An aspartate followed by two prolines marks a loop at the binding site of the target, a PemK/MazF family toxin of a type II toxin-antitoxin system from Chloroflexota. All structures and binding changes here are computational predictions, not observations.

Target: MVTRNPRLTRGDVWWAELDPPVGRRPVILVSRQSGYRQRDLMLVVPTTRTFRRGAGQIVLGAEEGLRETCFANSETIATLAQSRLLNRAGALSAEKIAALDEALRYALDLD

Starting minibinder, 79 residues: MSENETKEEIIERLYKELLEKLKEEFEGKPIDEIAEFLEKNYAQFELVVIILRDDDASESVFSQAIEYQVEKAKKKINS

Co-folded model of the target and the binder:
């Protein structure tokens, strides 16, 4: 049985284990909060080592518990089973959560 | 040059290759077995592809990711 984690919080940054050749990568949890108890498959924003110019870029680093800088493009939303989560690296600040929310609304054409 | 494949065209071709290889591995098995494999693995593999594309990975790196999925299917079938 895949381990359920009752402390998954929207806006947290978690290390995820993906299949080779990618391996371990930080992801941002973006499902609505109630979804973590209801579904195994969650919404995440993945990170990349490559900066991309454009709206919706969020810079992650030491503030999120990461040793290296990485970037999240809020226009890239993916699904991932909770069983792929390894450990929590940290959480986005309130300011970064607000920026993420604004960027997601824009990307999805929501008010 | 008007004949270069775009990255998206390469990825689409490689997805078709993966599906064909999986069909070969599951040949003679009930269709539910390949469907179950895909259900367990598809979301994670999509994320792998997204990350590799964003990292500007070469076609050979995408092929390695595909080969890993085929090997996973072989292990499932042979167990």
């Amino acid at each position: 049985m895949v381990t359920r984690n009752p402390r998954l919080t929207r806006g947290d940054v978690w290390w995820a284990e993906l299949d080779p050749p990618v391996g371990r990568r930080p992801v941002i949890l973006v499902s609505r909060q109630s979804g973590y108890r209801q579904r195994d498959l969650m919404l995440v924003v993945p990170t990349t080592r490559t900066f991309r110019r454009g709206a919706g870029q969020i810079v992650l680093g030491a503030e999120e518990g990461l040793r290296e800088t990485c970037f999240a493009n809020s226009e890239t939303i993916a699904t991932l089973a909770q069983s792929r989560l390894l450990n929590r690296a940290g959480a986005l600040s309130a300011e970064k959560i607000a920026a993420l929310d604004e960027a997601l609304r824009y990307a999805l054409d929501l008010d | 040059m008007s004949e270069n494949e775009t990255k998206e065209e390469i990825i689409e071709r490689l997805y078709k290759e993966l599906l064909e290889k999986l069909k070969e591995e599951f040949e003679g098995k009930p269709i539910d077995e390949i469907a179950e494999f895909l259900e367990k693995n598809y979301a994670q593999f999509e994320l792998v592809v997204i990350i590799l594309r964003d990292d500007d990975a070469s076609e050979s790196v995408f092929s390695q990711a595909i080969e890993y999925q085929v090997e996973k299917a072989k292990k499932k079938i042979n167990s």

The binder's second helix lays L47, V48, I51 and L52 across a nonpolar patch that includes target L18, P21, V22 and P46. At one end, binder Q44 meets the loop aspartate, target D19; at the other, binder D54 and D55 pair with target R52 and R25. The third helix also covers the proline loop. Each trial makes substitutions in the best binder so far, the parent sequence.

Trial 1 assesses D to H at position 54; predicted verdict, strongly detrimental. The aspartate lies against target T48 and forms a salt bridge with target R52, while the variant cannot be placed reliably. A mostly neutral ring is probably a poor partner for that arginine.

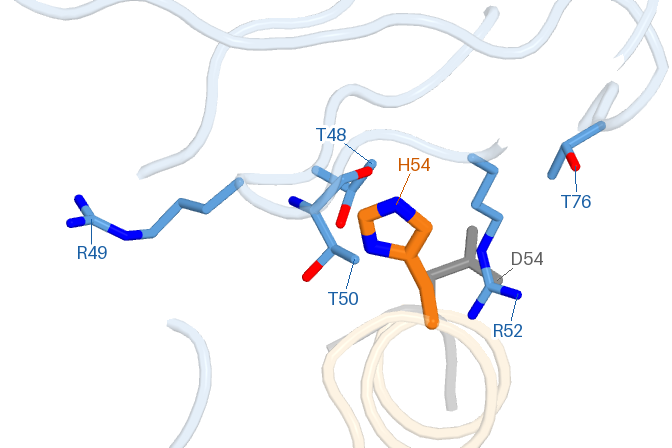
D to H at position 54, overlaid on the earlier pose, with the old side chain gray, the new orange, and target residues including T48 and R52 blue. Throughout, dashed lines are the polar contacts of just the one model drawn; the text goes by what most predictions agree on, which may be fewer bonds.

Trial 2, on A to I at position 43, L to P at 47 and R to Q at 53: predicted affinity weakens sharply. No dependable binding mode emerges. Binder L47 normally rests on target L18, P46 and L80, and proline likely both shrinks that contact and distorts the helix, though its effect is not isolated.

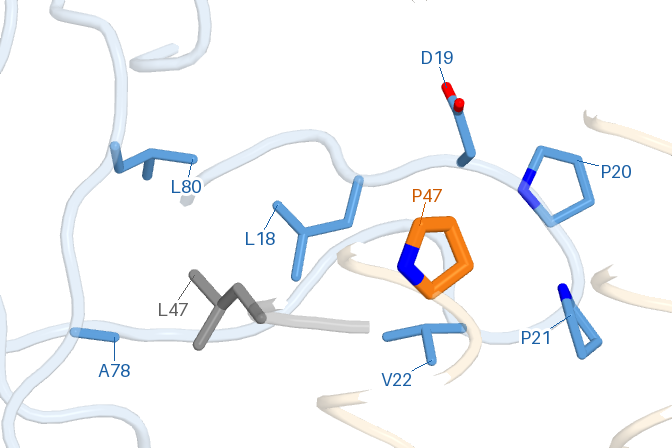
L to P at position 47, overlaid on the earlier pose near target L18, A78 and L80.

Trial 3 examines Q to V at position 44 with I to L at 51. Modelled binding is greatly diminished, and the pose is uncertain. Valine cannot supply the glutamine's side-chain hydrogen bonds to target D19, and leucine reshapes a residue fitted against target V22, R25 and P46. Either could contribute.

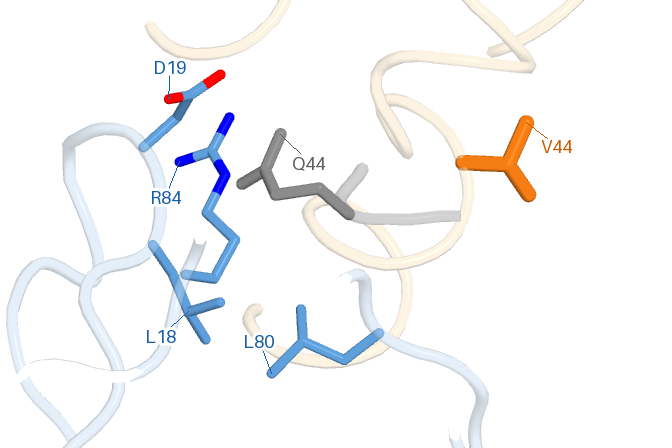
Q to V at position 44, overlaid on the earlier pose near target D19 and R84.

In trial 4, E to R at position 46 leaves the binder's predicted hold tighter. Neither side chain touches the target consistently. Elsewhere, binder L47 trades target L80 for A78, binder V48 reaches target D19, and binder Q44 loses its hydrogen bond to that aspartate's side chain. These shifts do not clearly explain the gain. The variant becomes the parent sequence.

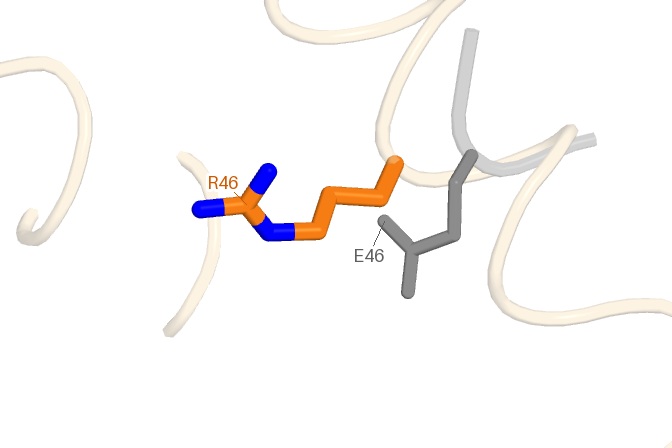
E to R at position 46, with no target residue close enough to draw.

Trial 5 combines Q to T at position 44, V to L at 48 and D to E at 55; computed binding strength shrinks greatly. Threonine still touches target R84 but lets go of target D19. Leucine keeps the valine's partners, and glutamate adds a salt bridge to target R49, which is evidently not enough to rescue the combination.

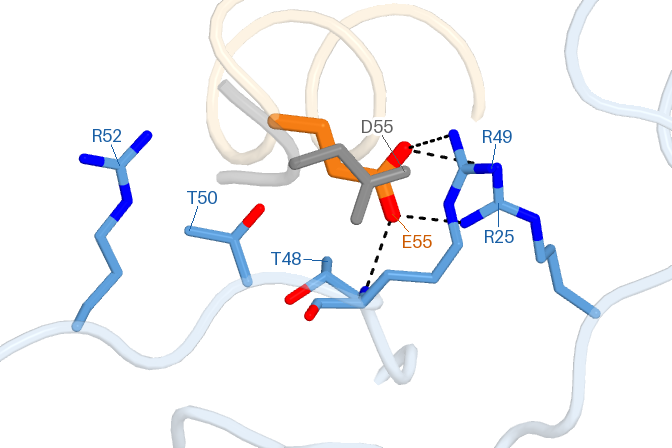
D to E at position 55, with target R25, T48 and R49.

Trial 6 assesses A to L at position 65; predicted verdict, detrimental. This third-helix alanine only grazes target P20 and P21. Leucine settles against P21, but binder Q64 loses its contact there, so the added bulk may simply displace a neighbour.

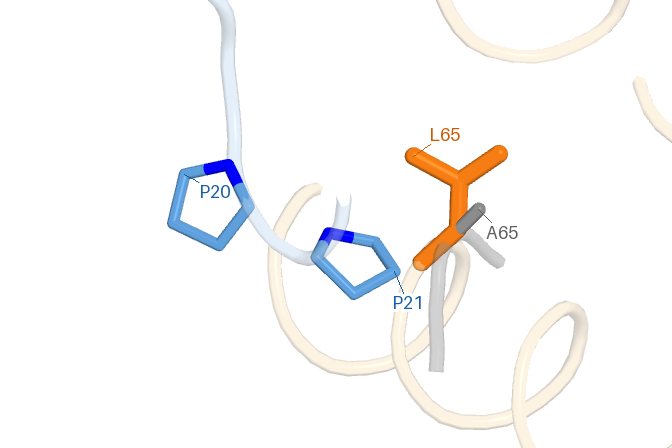
A to L at position 65, with target P20 and P21.

Trial 7, on Q to V at position 44 alone: predicted affinity weakens sharply. The glutamine hydrogen-bonds to the backbone of target D19 and touches target R84; with valine, no trustworthy pose remains. A nonpolar, branched side chain seems ill suited between these charged residues, and could by itself account for trial 3.

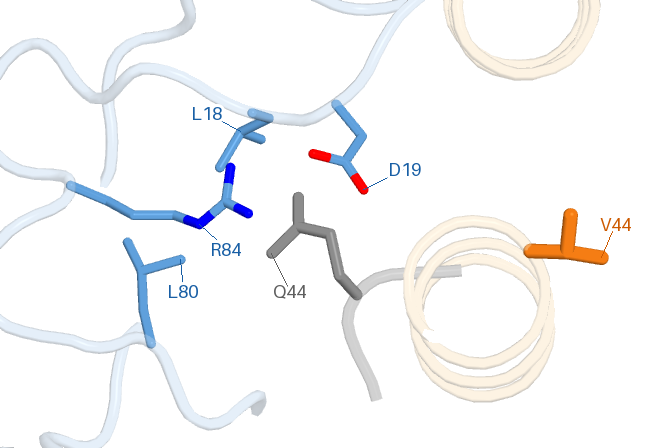
Q to V at position 44, overlaid on the earlier pose near target L18, D19 and R84.

Trial 8 examines N to A at position 4, L to M at 47 and V to I at 61. Modelled binding is diminished. Position 4 has no lasting target contact, methionine keeps target L18, P46 and A78, and isoleucine keeps target P21. The unchanged contacts leave the loss unexplained.

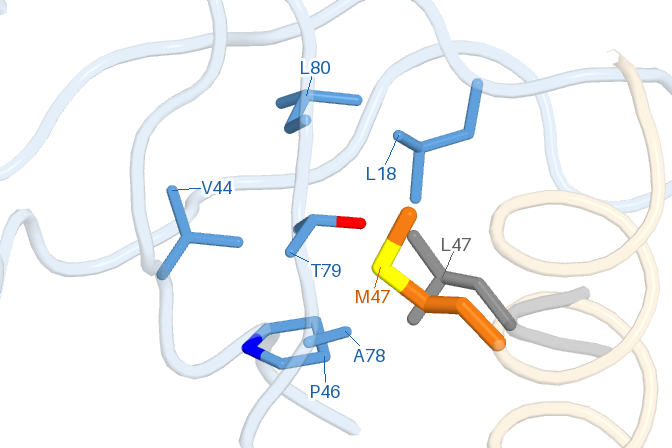
L to M at position 47, with target L18, P46 and A78.

In trial 9, Q to E at position 44, R to Q at 53 and Y to K at 68 leave the predicted hold much looser. Glutamate pairs with target R84 but sits near the like charge of target D19. Lysine keeps target P20 without the tyrosine's contact to D19, and binder Q53 and D54 slacken around target R52, losing the aspartate's salt bridge. The cost may come from either end of the interface.

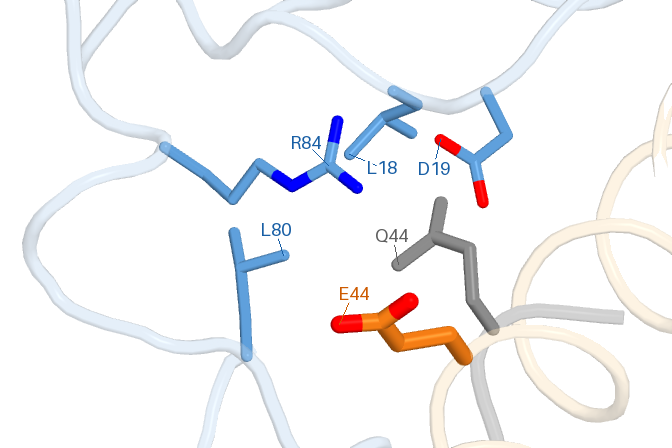
Q to E at position 44, with target D19 and R84.

Trial 10 pairs I to N at position 51 with Y to D at 68; computed binding strength shrinks greatly, and the placement is unreliable. The old side chains cover target V22 and P46, and target D19 and P20, respectively. Lost nonpolar surface and a new negative charge near D19 are both plausible causes.

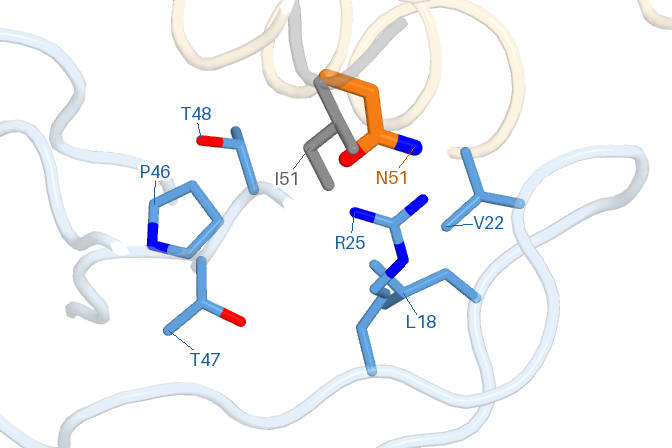
I to N at position 51, overlaid on the earlier pose near target V22 and P46.

Trial 11 assesses L to I at position 47, I to T at 51 and R to A at 53; predicted verdict, beneficial. Isoleucine keeps target L18, P46 and A78 and adds L80, while the smaller threonine retains only target V22. Alanine preserves the backbone hydrogen bond to target R52 and removes a positive charge beside it. Binder K7 and D54 now hydrogen-bond to target T76, and binder R46 to the backbone of target I77. Better fit and less repulsion may share the credit. All three substitutions enter the parent sequence.

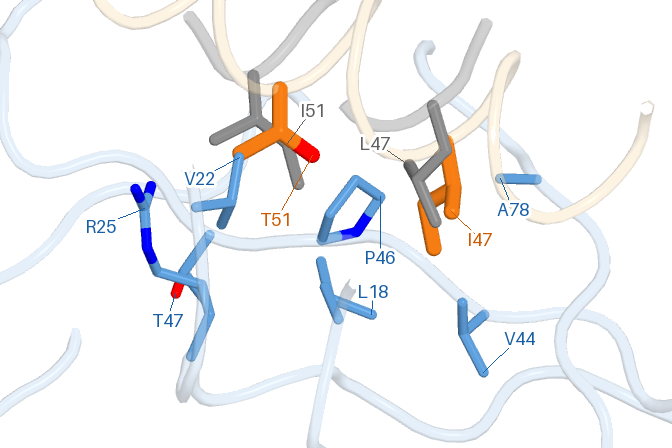
L to I at position 47 and I to T at 51, with target L18, V22, P46 and A78.

Trial 12, on A to I at position 43, Q to R at 44 and Y to L at 68: predicted affinity weakens sharply. Without a credible pose, the causes are conjecture. Isoleucine may crowd target T79, arginine may repel target R84, and leucine may cover target D19 and P20 less well than the aromatic ring.

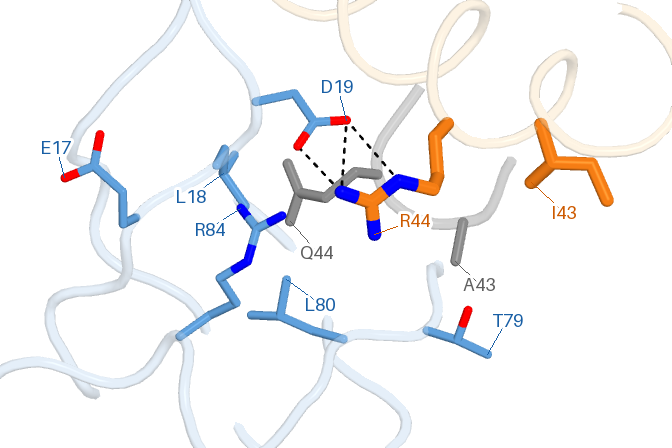
Q to R at position 44 and A to I at 43, with target D19, T79 and R84.

Trial 13 examines L to K at position 52, Q to N at 64 and K to Q at 72. Modelled binding is greatly diminished, with no well-defined complex. The set puts a charge where leucine meets target P21 and V22, shortens another partner of P21, and removes a salt bridge to target D19. Each could loosen the grip on this loop.

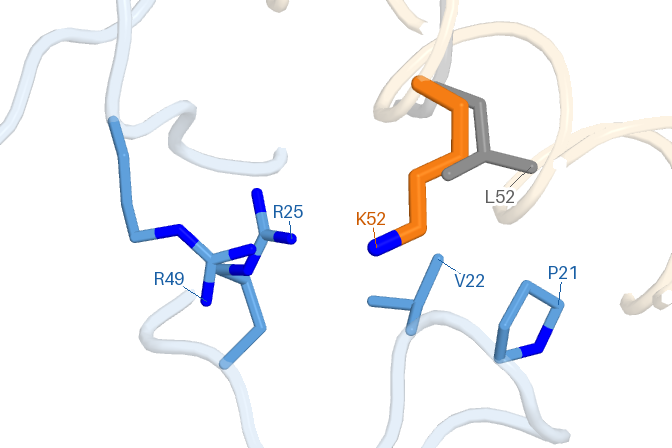
L to K at position 52, overlaid on the earlier pose near target P21 and V22.

In trial 14, R to E at position 46, D to E at 55 and A to K at 65 leave the predicted hold much looser. Binder E55 gains a salt bridge to target R49, and binder K65 gains one to target D19. However, the hydrogen bond to target I77 disappears, and binder V61 and Q64 leave target P21. Undoing trial 4 probably contributes.

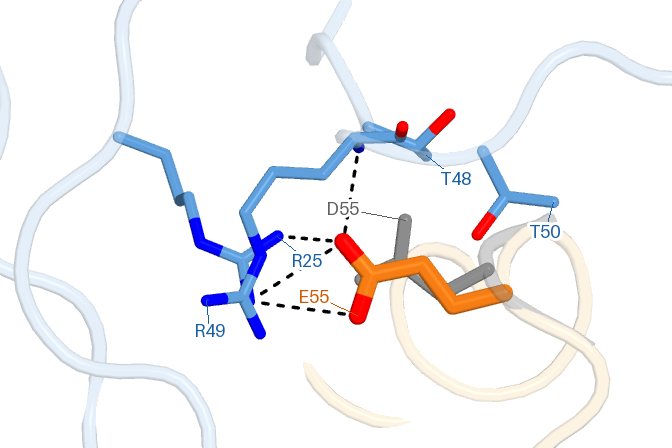
D to E at position 55, with target R25, R49 and T50.

Trial 15 combines V to I at position 48, D to Y at 54 and D to G at 55; computed binding strength shrinks greatly. The variant has no secure placement. Losing the carboxylates that pair with target R52 and R25 seems a likelier cause than extra bulk beside target V22, though the effects are not separated.

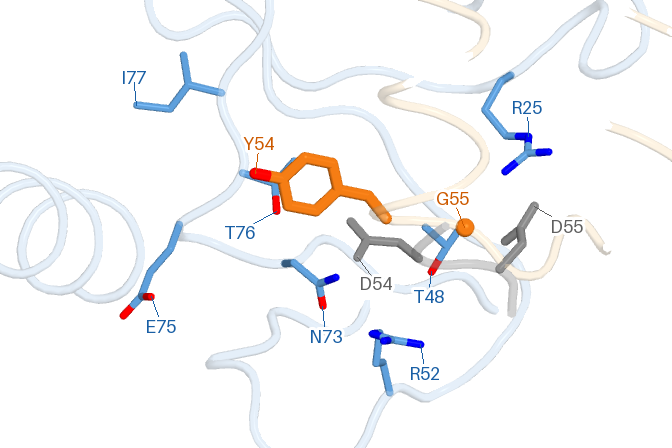
D to Y at position 54 and D to G at 55, overlaid on the earlier pose near target R25 and R52.

Trial 16 assesses V to T at position 48 with A to L at 53; predicted verdict, detrimental. Threonine keeps target V22 but loses target D19, and leucine adds nothing to the backbone bond with target R52. Hydrogen bonds to the backbones of target I77 and R49 also lapse. A hydroxyl may suit position 48 less well than a methyl.

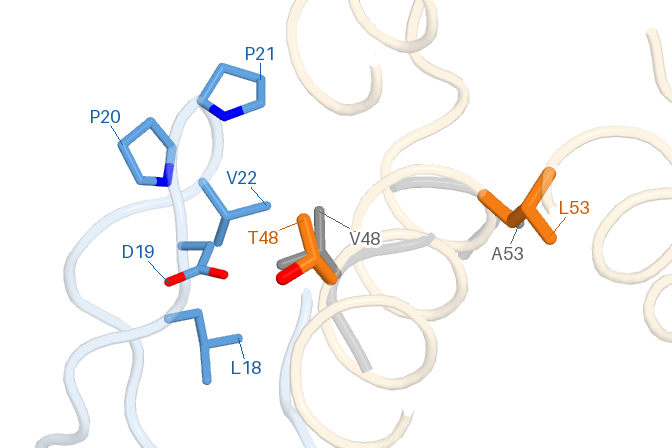
V to T at position 48 and A to L at 53, with target D19 and V22.

Trial 17, on A to T at position 53, D to Q at 55 and D to L at 56: predicted affinity weakens sharply. All three positions disengage, giving up the salt bridges from binder D55 to target R25 and from binder D56 to target R52. Neutral side chains probably offer this basic patch too little.

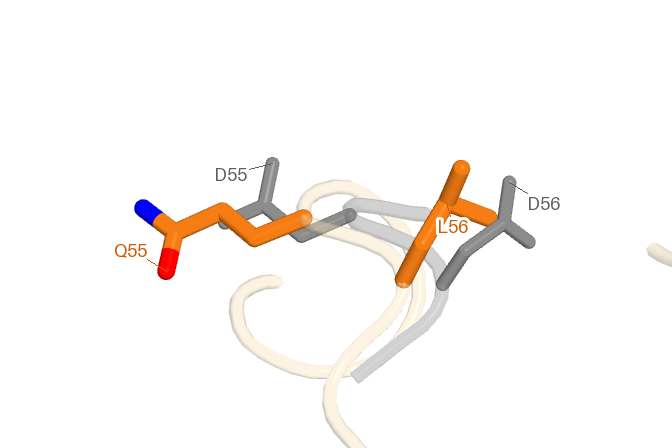
D to Q at position 55 and D to L at 56, with the old binder overlaid on the new pose and no target residue close enough to draw.

Trial 18 examines K to E at position 29 with Q to D at 44. Modelled binding is enhanced. Loop position 29 makes no stable target contact before or after. Aspartate gives up the hydrogen bond to target D19 and forms a salt bridge with target R84, despite the like charge of D19 nearby; binder D54 meanwhile loses its bridge to target R52. The new pairing may help, but glutamate also makes it in the much weaker trial 9 variant, so side-chain length or the accompanying substitutions likely matter. Both substitutions are kept.

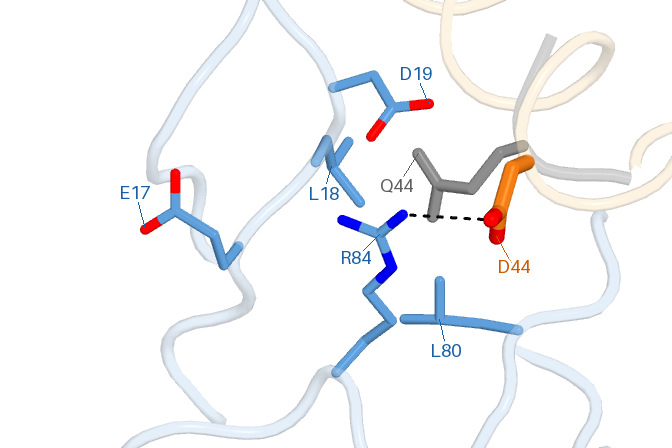
Q to D at position 44, with target D19 and R84.

The best design carries E29, D44, R46, I47, T51 and A53. It has a confidently modelled interface and is predicted to bind far better than the start.

Final sequence: MSENETKEEIIERLYKELLEKLKEEFEGEPIDEIAEFLEKNYADFRIVVITLADDDASESVFSQAIEYQVEKAKKKINS

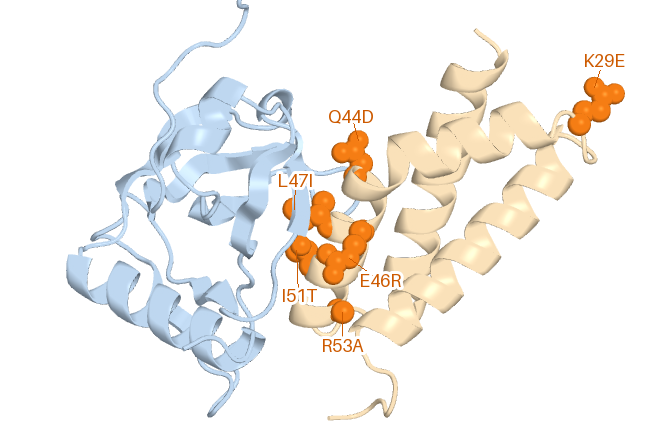
The final complex, with the target pale blue, the binder pale orange, and side chains that differ from the start as orange spheres.

The predictions favor a helix with a nonpolar middle and acidic flanks. In the middle, binder I47 covers target L18, P46, A78 and L80, while binder V48 and L52 meet target V22, where threonine is acceptable at position 51. On one flank, binder D54, D55 and D56 offer hydrogen bonds and negative charge around target R25, T48 and R52, with a small, neutral residue at 53. On the other, position 44 suits aspartate or glutamine beside target R84. Arginine is preferred to glutamate at 46, and binder V61, Y68, Q69 and K72 line the target loop from D19 to P21.

Single substitutions argue against valine at binder position 44, histidine at 54 and leucine at 65. Combined ones caution, less specifically, against proline within the helix, charge at 52, replacing the ring at 68, and lengthening or neutralizing the aspartate at 55. An added salt bridge does not ensure better predicted binding when existing contacts are lost along the way.